# A nanobody against a small peptidoglycan-associated lipoprotein

A tyrosine sits among isoleucines on a helix of the target, the small peptidoglycan-associated lipoprotein from Bacillales. Nothing here is measured: the structures and all effects on binding are a model's predictions.

Target sequence: MKGLPLIIITALLFMTSSCNHKEVKKELKIDDSVKQLIFFTDNKQYEQEISYYDAIIELKRSYPDLIKNMKIITASESSHISNYNVENCPAMLLVYQDKVIVEIKGTVPKEKIIHPLADAMDEKD

Starting nanobody: QVQLVETGGGLVQPGGSLRLSCTASGFTDDIVAMTWYRQAPGKQRELVAVIYIFNDEINYTDSVRGRFTISRDNTKNMVYLQMNSLKPEDTAVYYCNVNKLSSWGQGTQVTVSS

Predicted structure:
Amino acid sequence: MKGLPLIIITALLFMTSSCNHKEVKKELKIDDSVKQLIFFTDNKQYEQEISYYDAIIELKRSYPDLIKNMKIITASESSHISNYNVENCPAMLLVYQDKVIVEIKGTVPKEKIIHPLADAMDEKD
Amino acid sequence: QVQLVETGGGLVQPGGSLRLSCTASGFTDDIVAMTWYRQAPGKQRELVAVIYIFNDEINYTDSVRGRFTISRDNTKNMVYLQMNSLKPEDTAVYYCNVNKLSSWGQGTQVTVSS
Repeated sequence: MKGLPLIIITALLFMTSSCNHKEVKKELKIDDSVKQLIFFTDNKQYEQEISYYDAIIELKRSYPDLIKNMKIITASESSHISNYNVENCPAMLLVYQDKVIVEIKGTVPKEKIIHPLADAMDEKD
Repeated sequence: QVQLVETGGGLVQPGGSLRLSCTASGFTDDIVAMTWYRQAPGKQRELVAVIYIFNDEINYTDSVRGRFTISRDNTKNMVYLQMNSLKPEDTAVYYCNVNKLSSWGQGTQVTVSS
């Protein structure tokens, strides 16, 4: 009878340690003075991401700094980010001045990736 | 025209290691990514590892993370795959690709068998 309460206390302490690890989220640090592209990718679904690679090739020609500075975030990393995340991969976000100004979600043709990003990059603010 | 040549495959026992090499030649577009794929008999080709040239970020499929290492030679259009702790489920033909082109080399066979 006396040993059972101690086992319960030990189990609770173990569970608390696991929860702390999972609950910590970080803000993704972004330079607010530039338009920042973020690519959310999933290792399990790379074939669904071919159009995103094709878009990156074309965008690199017109917007080389945008692509050089692009942040790449895996699905598992996204769950630990508090300010810029997506429900599903593949996806891209274009962020400027703490706002998502373009959002591209899912498997779409490359033109549906390139055109919104190019329009936003050419927009004068 | 693009040519992809994979080498370094072979027969190895479980727990063994192999190093694959890939040479890409004849490529006229900018390279943004270099990849390894594999295809087991009766299955679809699946991504194994990718290295993004513009920032050197690397991704692996979960089943090989911690066992396989992708790397490249900056002075040549070459990519490598170091495969450690090989398992029977790693048995496949391994292919490299550049920017996910539709053109494929012949691949290199990796067989992990007791």

Numbering runs sequentially along each chain and follows no antibody scheme. At the start, the binder's Tyr52 and Lys100 meet that tyrosine, target Tyr53. Binder Val32 rests on target Ile56 and Ile57, while CDR2 also reaches target Ile67, Met70, Ile72 and Thr74. Each variant is built on and compared with the current lead, initially this design.

## CDR2 and CDR3

What does Phe54Lys do to the binder's affinity for the target? It lowers the predicted affinity, and the swap is dropped. Phe54, in CDR2, lies against target Ile67, Met70 and Ile72, whereas the lysine variant cannot be placed reliably. A charged side chain probably suits this greasy patch poorly.

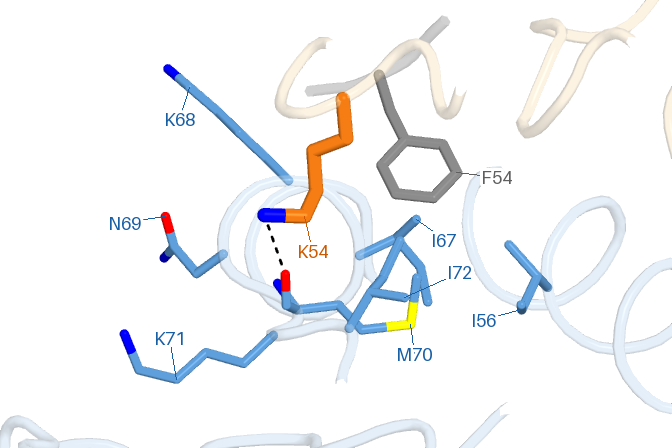
Phe54Lys is shown with the old side chain in gray, the new in orange, and target residues including Ile67, Met70 and Ile72 in blue. Dashes in these pictures mark polar contacts in a single prediction; the text counts only contacts that most of the models share.

Would Asn59Trp disrupt binding? No, modelled binding looks undisturbed, and the current lead stays. The CDR2 tryptophan keeps asparagine's contact with target Thr74 and adds target Asn43, while binder Glu57 leaves target Ile72. There seems to be room for a large ring, but no net reward.

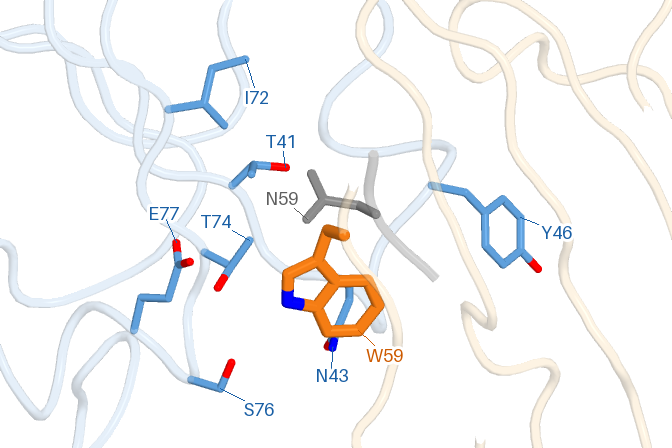
Asn59Trp is shown with target Asn43 and Thr74.

Does Asn99Asp affect how the binder binds? It doesn't appear to in the predictions, so Asn99 remains. This CDR3 asparagine rests on target Ile57, while aspartate only grazes target Tyr46, Tyr53 and Ile57. Binder Glu57 again leaves target Ile72. The similar shape may make the added charge tolerable.

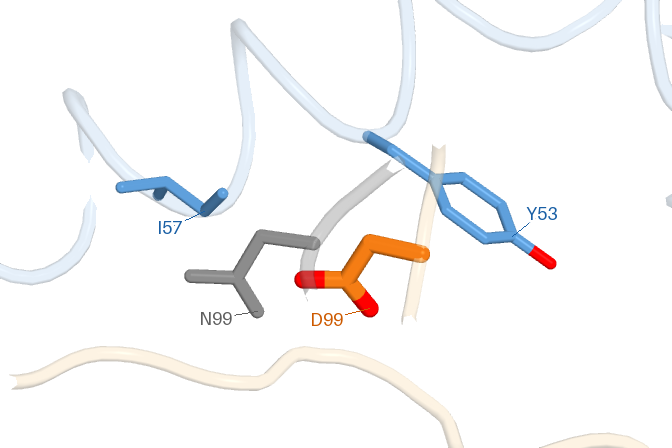
Asn99Asp is shown with target Tyr53 and Ile57.

## Around target Tyr53 and Ile72

Would Ala33Val hurt how the binder sticks? No, it is predicted to help, and the variant becomes the current lead. In CDR1, alanine hardly reaches target Tyr53, but valine's extra methyl groups settle against the ring, probably filling a gap. Binder Asp29 also gains contact with target Ile57, and binder Asp30 forms a salt bridge with target Lys60.

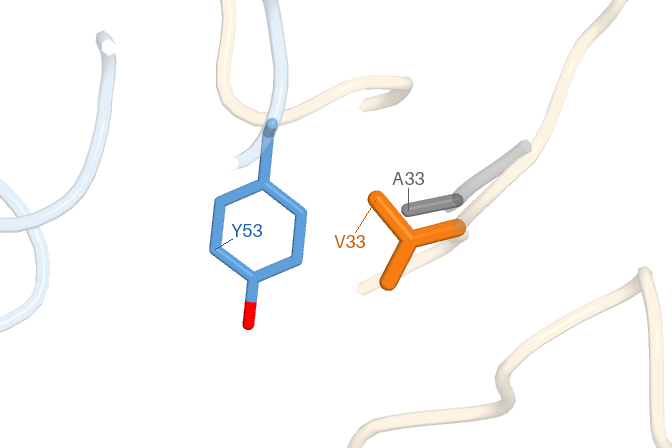
Ala33Val is shown with target Tyr53.

What does Tyr52Leu do to affinity? It lowers the computed affinity sharply, so Tyr52 stays. This CDR2 tyrosine hydrogen-bonds to target Tyr53 and lies against both that ring and target Ile72. Leucine yields no trustworthy pose, so a need for tyrosine's flat ring or its reach is only an inference.

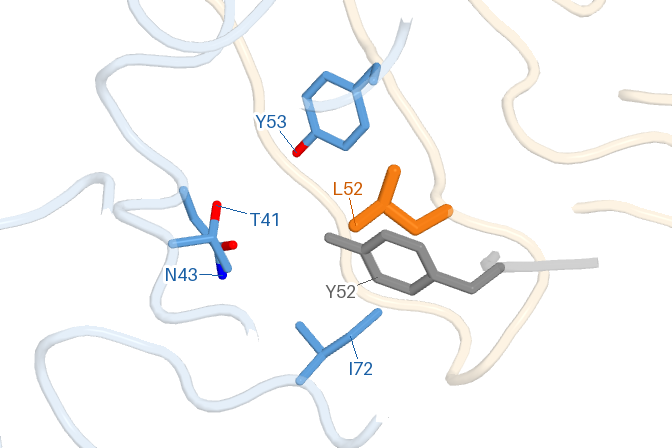
Tyr52Leu is shown with target Tyr53 and Ile72.

Would Asp29Ser + Phe54Leu disrupt binding? Yes, predicted binding weakens, and neither swap is kept. Serine in CDR1 still touches target Ile57 but gives up the salt bridge to target Arg61. Leucine keeps target Ile67 but loses Met70 and Ile72. Among other shifts, binder Glu57 comes close to the like-charged target Glu77. Lost charge pairing and thinner packing could both contribute.

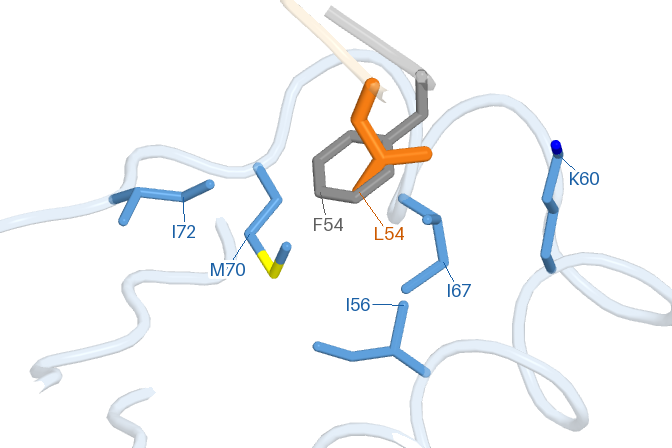
Phe54Leu is shown with target Ile67, Met70 and Ile72.

Does Val33Phe affect binding? It seems to: modelled binding weakens, and Val33 remains. Phenylalanine still meets target Tyr53, and binder Phe54 gains target Lys68, but binder Asp29 and Val32 lose target Ile57 and Ile56, respectively. With alanine apparently too small, phenylalanine may be large enough to unseat CDR1.

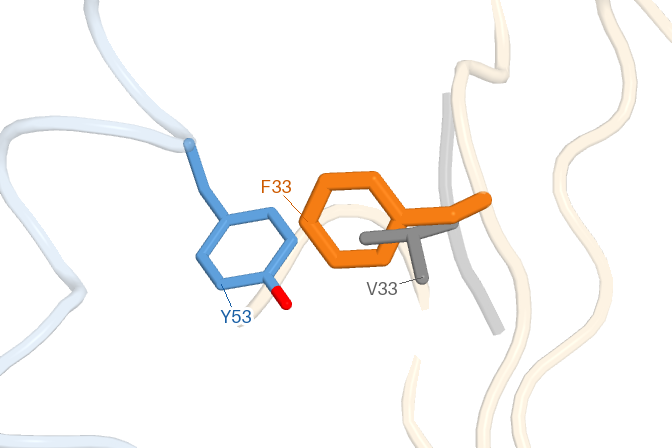
Val33Phe is shown with target Tyr53.

Would Glu57Ser + Lys100Gly hurt how the binder sticks? No, the pair is expected to help, and both swaps enter the current lead. Serine in CDR2, like glutamate, only brushes target Ile72. In CDR3, lysine's packing against target Tyr53 gives way to glancing contact with target Tyr46, Glu47, Ile50 and Tyr53. Binder Phe54 gains target Ile56, although binder Asp29 loses its hold on target Ile57 and Arg61, and binder Tyr52 its hydrogen bond. Removing long, charged side chains may ease the fit, but neither swap can be credited alone.

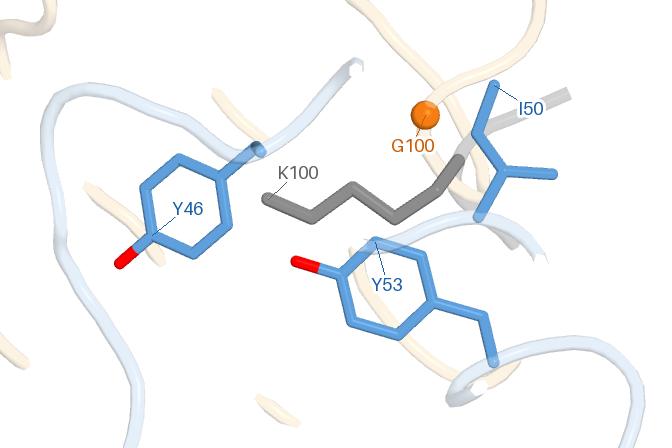
Lys100Gly is shown with target Tyr46, Ile50 and Tyr53.

## CDR2 beside target Met70 and Ile72

What does Asn55Gly do to affinity? It lowers the predicted affinity, so Asn55 stays. Asparagine hydrogen-bonds to the backbone of target Met70, a residue that glycine scarcely touches. Binder Phe54 loses target Ile72, while binder Val50 and Tyr52 pick up target Asn43 and Thr41, respectively. The hydrogen bond probably helps position the loop.

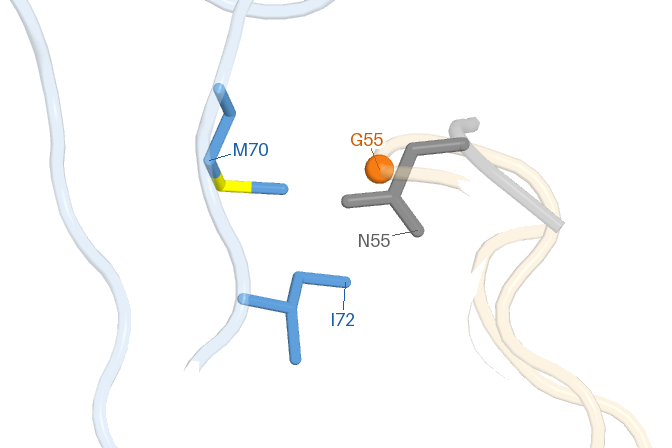
Asn55Gly is shown with target Met70 and Ile72, the old binder laid onto the new pose.

Would Ser57Leu disrupt binding? Yes, computed binding is badly disrupted, and serine is retained. Leucine presses against target Ile72 where serine only brushes it, but binder Asn55 loses its bond to the target Met70 backbone. The new hydrophobic contact may displace a more valuable polar one.

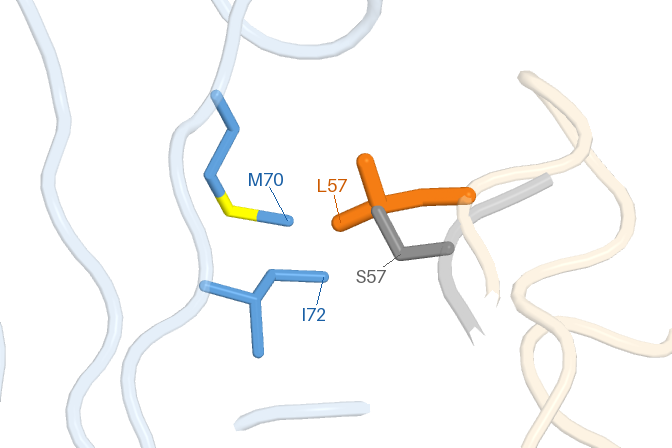
Ser57Leu is shown with target Met70 and Ile72.

## The target's helical face and its flanks

Does Asp29Gly affect binding? It seems to: predicted binding weakens, and Asp29 stays. In the current lead, aspartate only skims target Ile57, and glycine makes no lasting contact. So small a difference doesn't explain the result, though glycine might loosen CDR1.

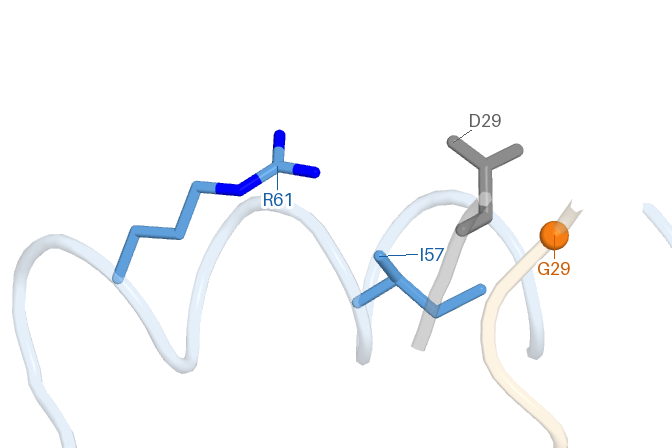
Asp29Gly is shown with target Ile57 and Arg61.

Would Tyr52His + Gly100Asn hurt how the binder sticks? Yes, it is predicted to hurt greatly, and both swaps are dropped. Histidine trades tyrosine's contact with target Ile72 for packing and a hydrogen bond with target Tyr53. Asparagine rests on target Ile50, which glycine only grazes. Binder Asn99 gains target Ile57, while binder Val32 loses target Ile56. The lost hydrophobic contacts may outweigh the gains, but the swaps' effects cannot be separated.

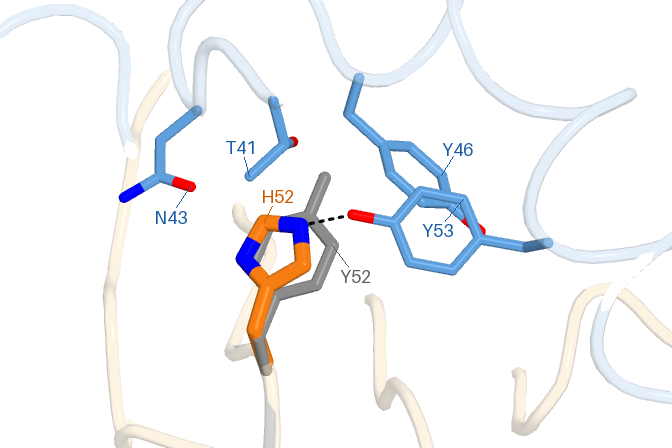
Tyr52His is shown with target Thr41, Asn43, Tyr46 and Tyr53, the old binder laid onto the new pose.

What does Val32Ile do to affinity? Nothing meaningful; modelled affinity holds steady, and valine remains. Either CDR1 side chain lies against target Tyr53, Ile56 and Ile57, and the swap restores binder Asp29's packing against target Ile57. This surface seems to accept both branched hydrophobic residues.

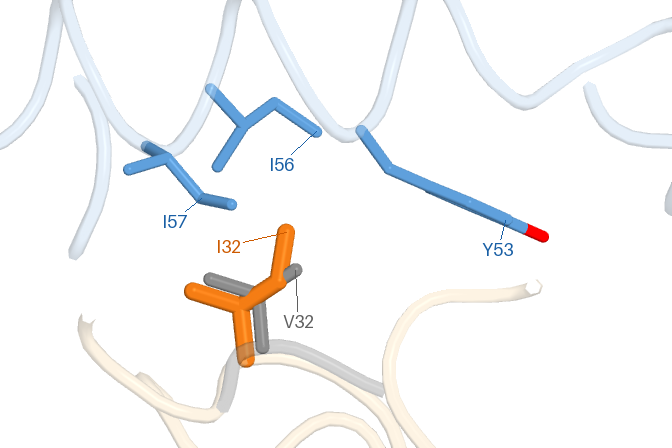
Val32Ile is shown with target Tyr53, Ile56 and Ile57.

Would Asp30Glu + Asn55Leu disrupt binding? Yes, predicted binding suffers, and the current lead is unchanged. Glutamate in CDR1 preserves the salt bridge to target Lys60 and adds packing there. Leucine exchanges the bond to the target Met70 backbone for contact with target Ile72, which binder Phe54 loses, and binder Tyr52 bonds to target Thr41. The resemblance to Asn55Gly points toward position 55 without clearing Asp30Glu.

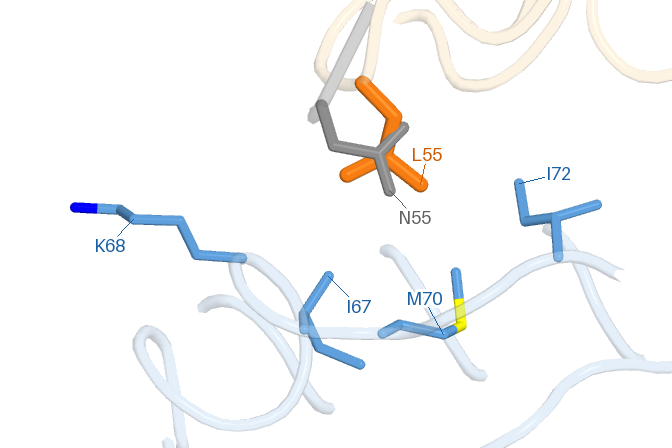
Asn55Leu is shown with target Lys68, Met70 and Ile72.

Does Asp30Gln + Tyr52Ile affect binding? It seems to: computed binding weakens severely, and neither swap is kept. In the current lead, Asp30 pairs with target Lys60 and Tyr52 leans on target Ile72. The variant's placement is too uncertain to read contacts from. Neutral glutamine cannot form a salt bridge, though Tyr52Leu suggests that losing the tyrosine could be enough.

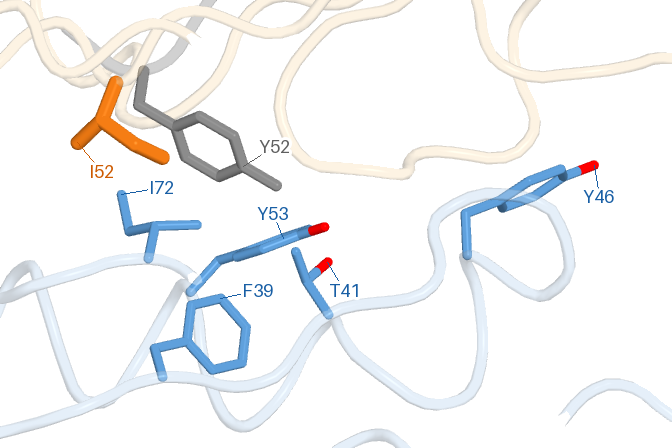
Tyr52Ile is shown with target Thr41, Tyr53 and Ile72.

## Binder positions 53 and 99

Would Ile53Thr hurt how the binder sticks? No, it is predicted to help, and it joins the current lead. Neither side chain at this CDR2 position touches the target consistently, yet binder Asp29 regains its salt bridge with target Arg61. The smaller, more polar threonine may act through loop shape, as direct contacts offer no explanation.

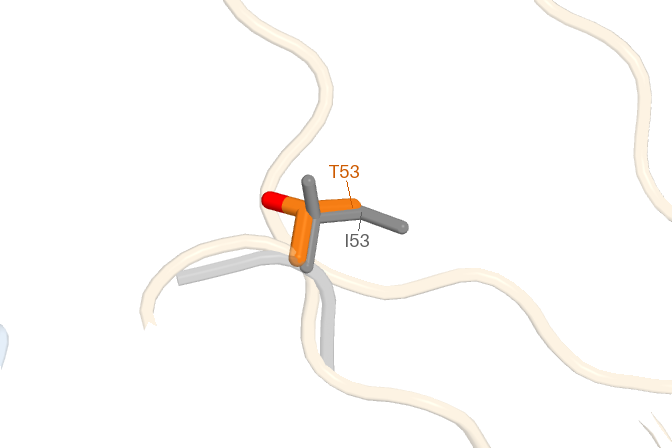
Ile53Thr is shown with no target residue close enough to draw.

What does Asn99Val do to affinity? It lowers the predicted affinity steeply, so Asn99 stays. Asparagine now lightly touches target Ile50, Tyr53 and Ile57, whereas valine presses on target Tyr46 and Tyr53. Meanwhile binder Asp29 loses target Arg61, binder Val32 loses target Ile56, and binder Asn55 loses a hydrogen bond to the target Lys68 backbone. Closer local packing may tilt the other loops away.

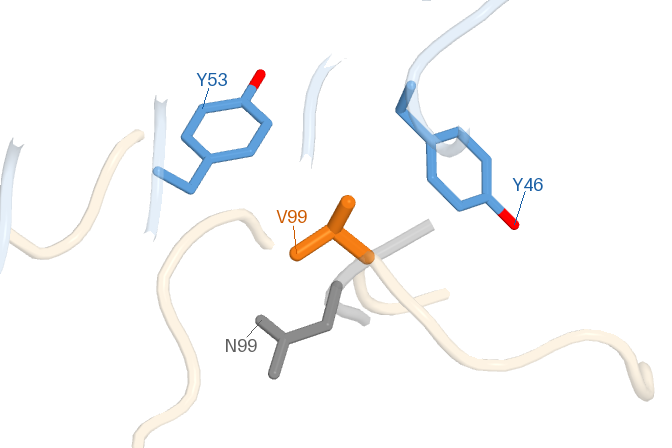
Asn99Val is shown with target Tyr46 and Tyr53, the old binder laid onto the new pose.

Would Asn99Ser disrupt binding? Yes, modelled binding is heavily disrupted, and the swap is dropped. Serine keeps faint contact with target Ile50 and Tyr53 but not Ile57, and binder Asp29 again loses target Arg61. These changes hardly explain so large a fall. Since aspartate is tolerated in the starting design, asparagine's shape may be what counts.

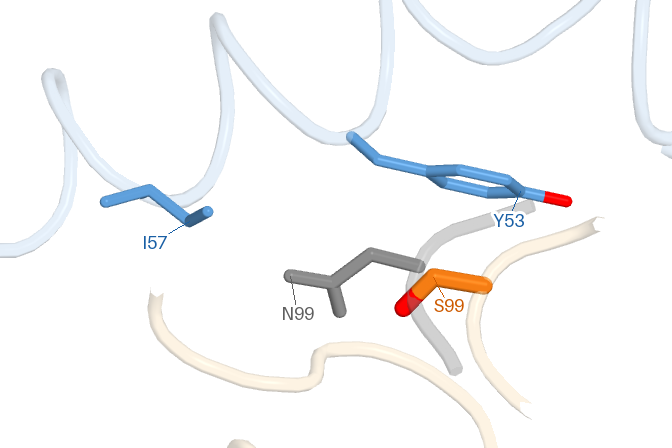
Asn99Ser is shown with target Tyr53 and Ile57.

## The whole interface

The best design overall carries Ala33Val + Ile53Thr + Glu57Ser + Lys100Gly. It is predicted to bind far better than the start, and its interface is modelled with confidence.

Final sequence: QVQLVETGGGLVQPGGSLRLSCTASGFTDDIVVMTWYRQAPGKQRELVAVIYTFNDSINYTDSVRGRFTISRDNTKNMVYLQMNSLKPEDTAVYYCNVNGLSSWGQGTQVTVSS

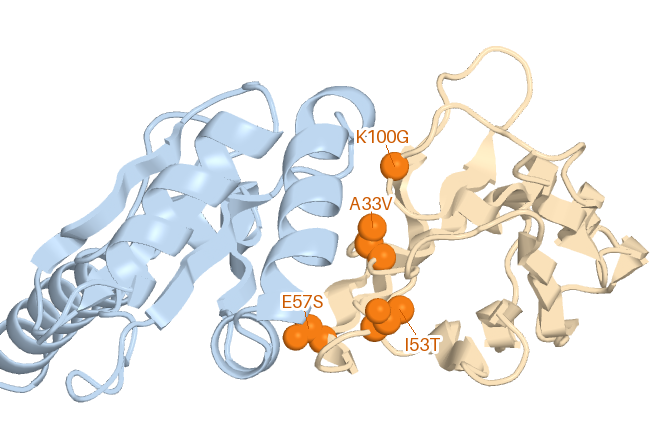
The final complex is shown with the target in pale blue, the binder in pale orange, and side chains that differ from the start as orange spheres.

The predictions favor a binder that covers the target's hydrophobic face with well-sized side chains. That means valine or isoleucine at binder position 32 and valine at 33 against target Tyr53, tyrosine at 52 against target Ile72, and phenylalanine at 54 among target Ile56, Ile67, Met70 and Ile72. The binder's framework adds Tyr37 and Trp104 against target Tyr46, though no variant tests them.

Around this core they favor polar anchors: binder Asp29 and Asp30 facing target Arg61 and Lys60, and binder Asn55 bonding to the target backbone at Lys68 and Met70. On the binder they also prefer Thr53, an asparagine-shaped residue at 99, and the small pair Ser57 and Gly100. They argue against replacing the aromatics at 52 and 54, a bulky ring at 33, glycine at 29 or 55, leucine at 57, and valine or serine at 99.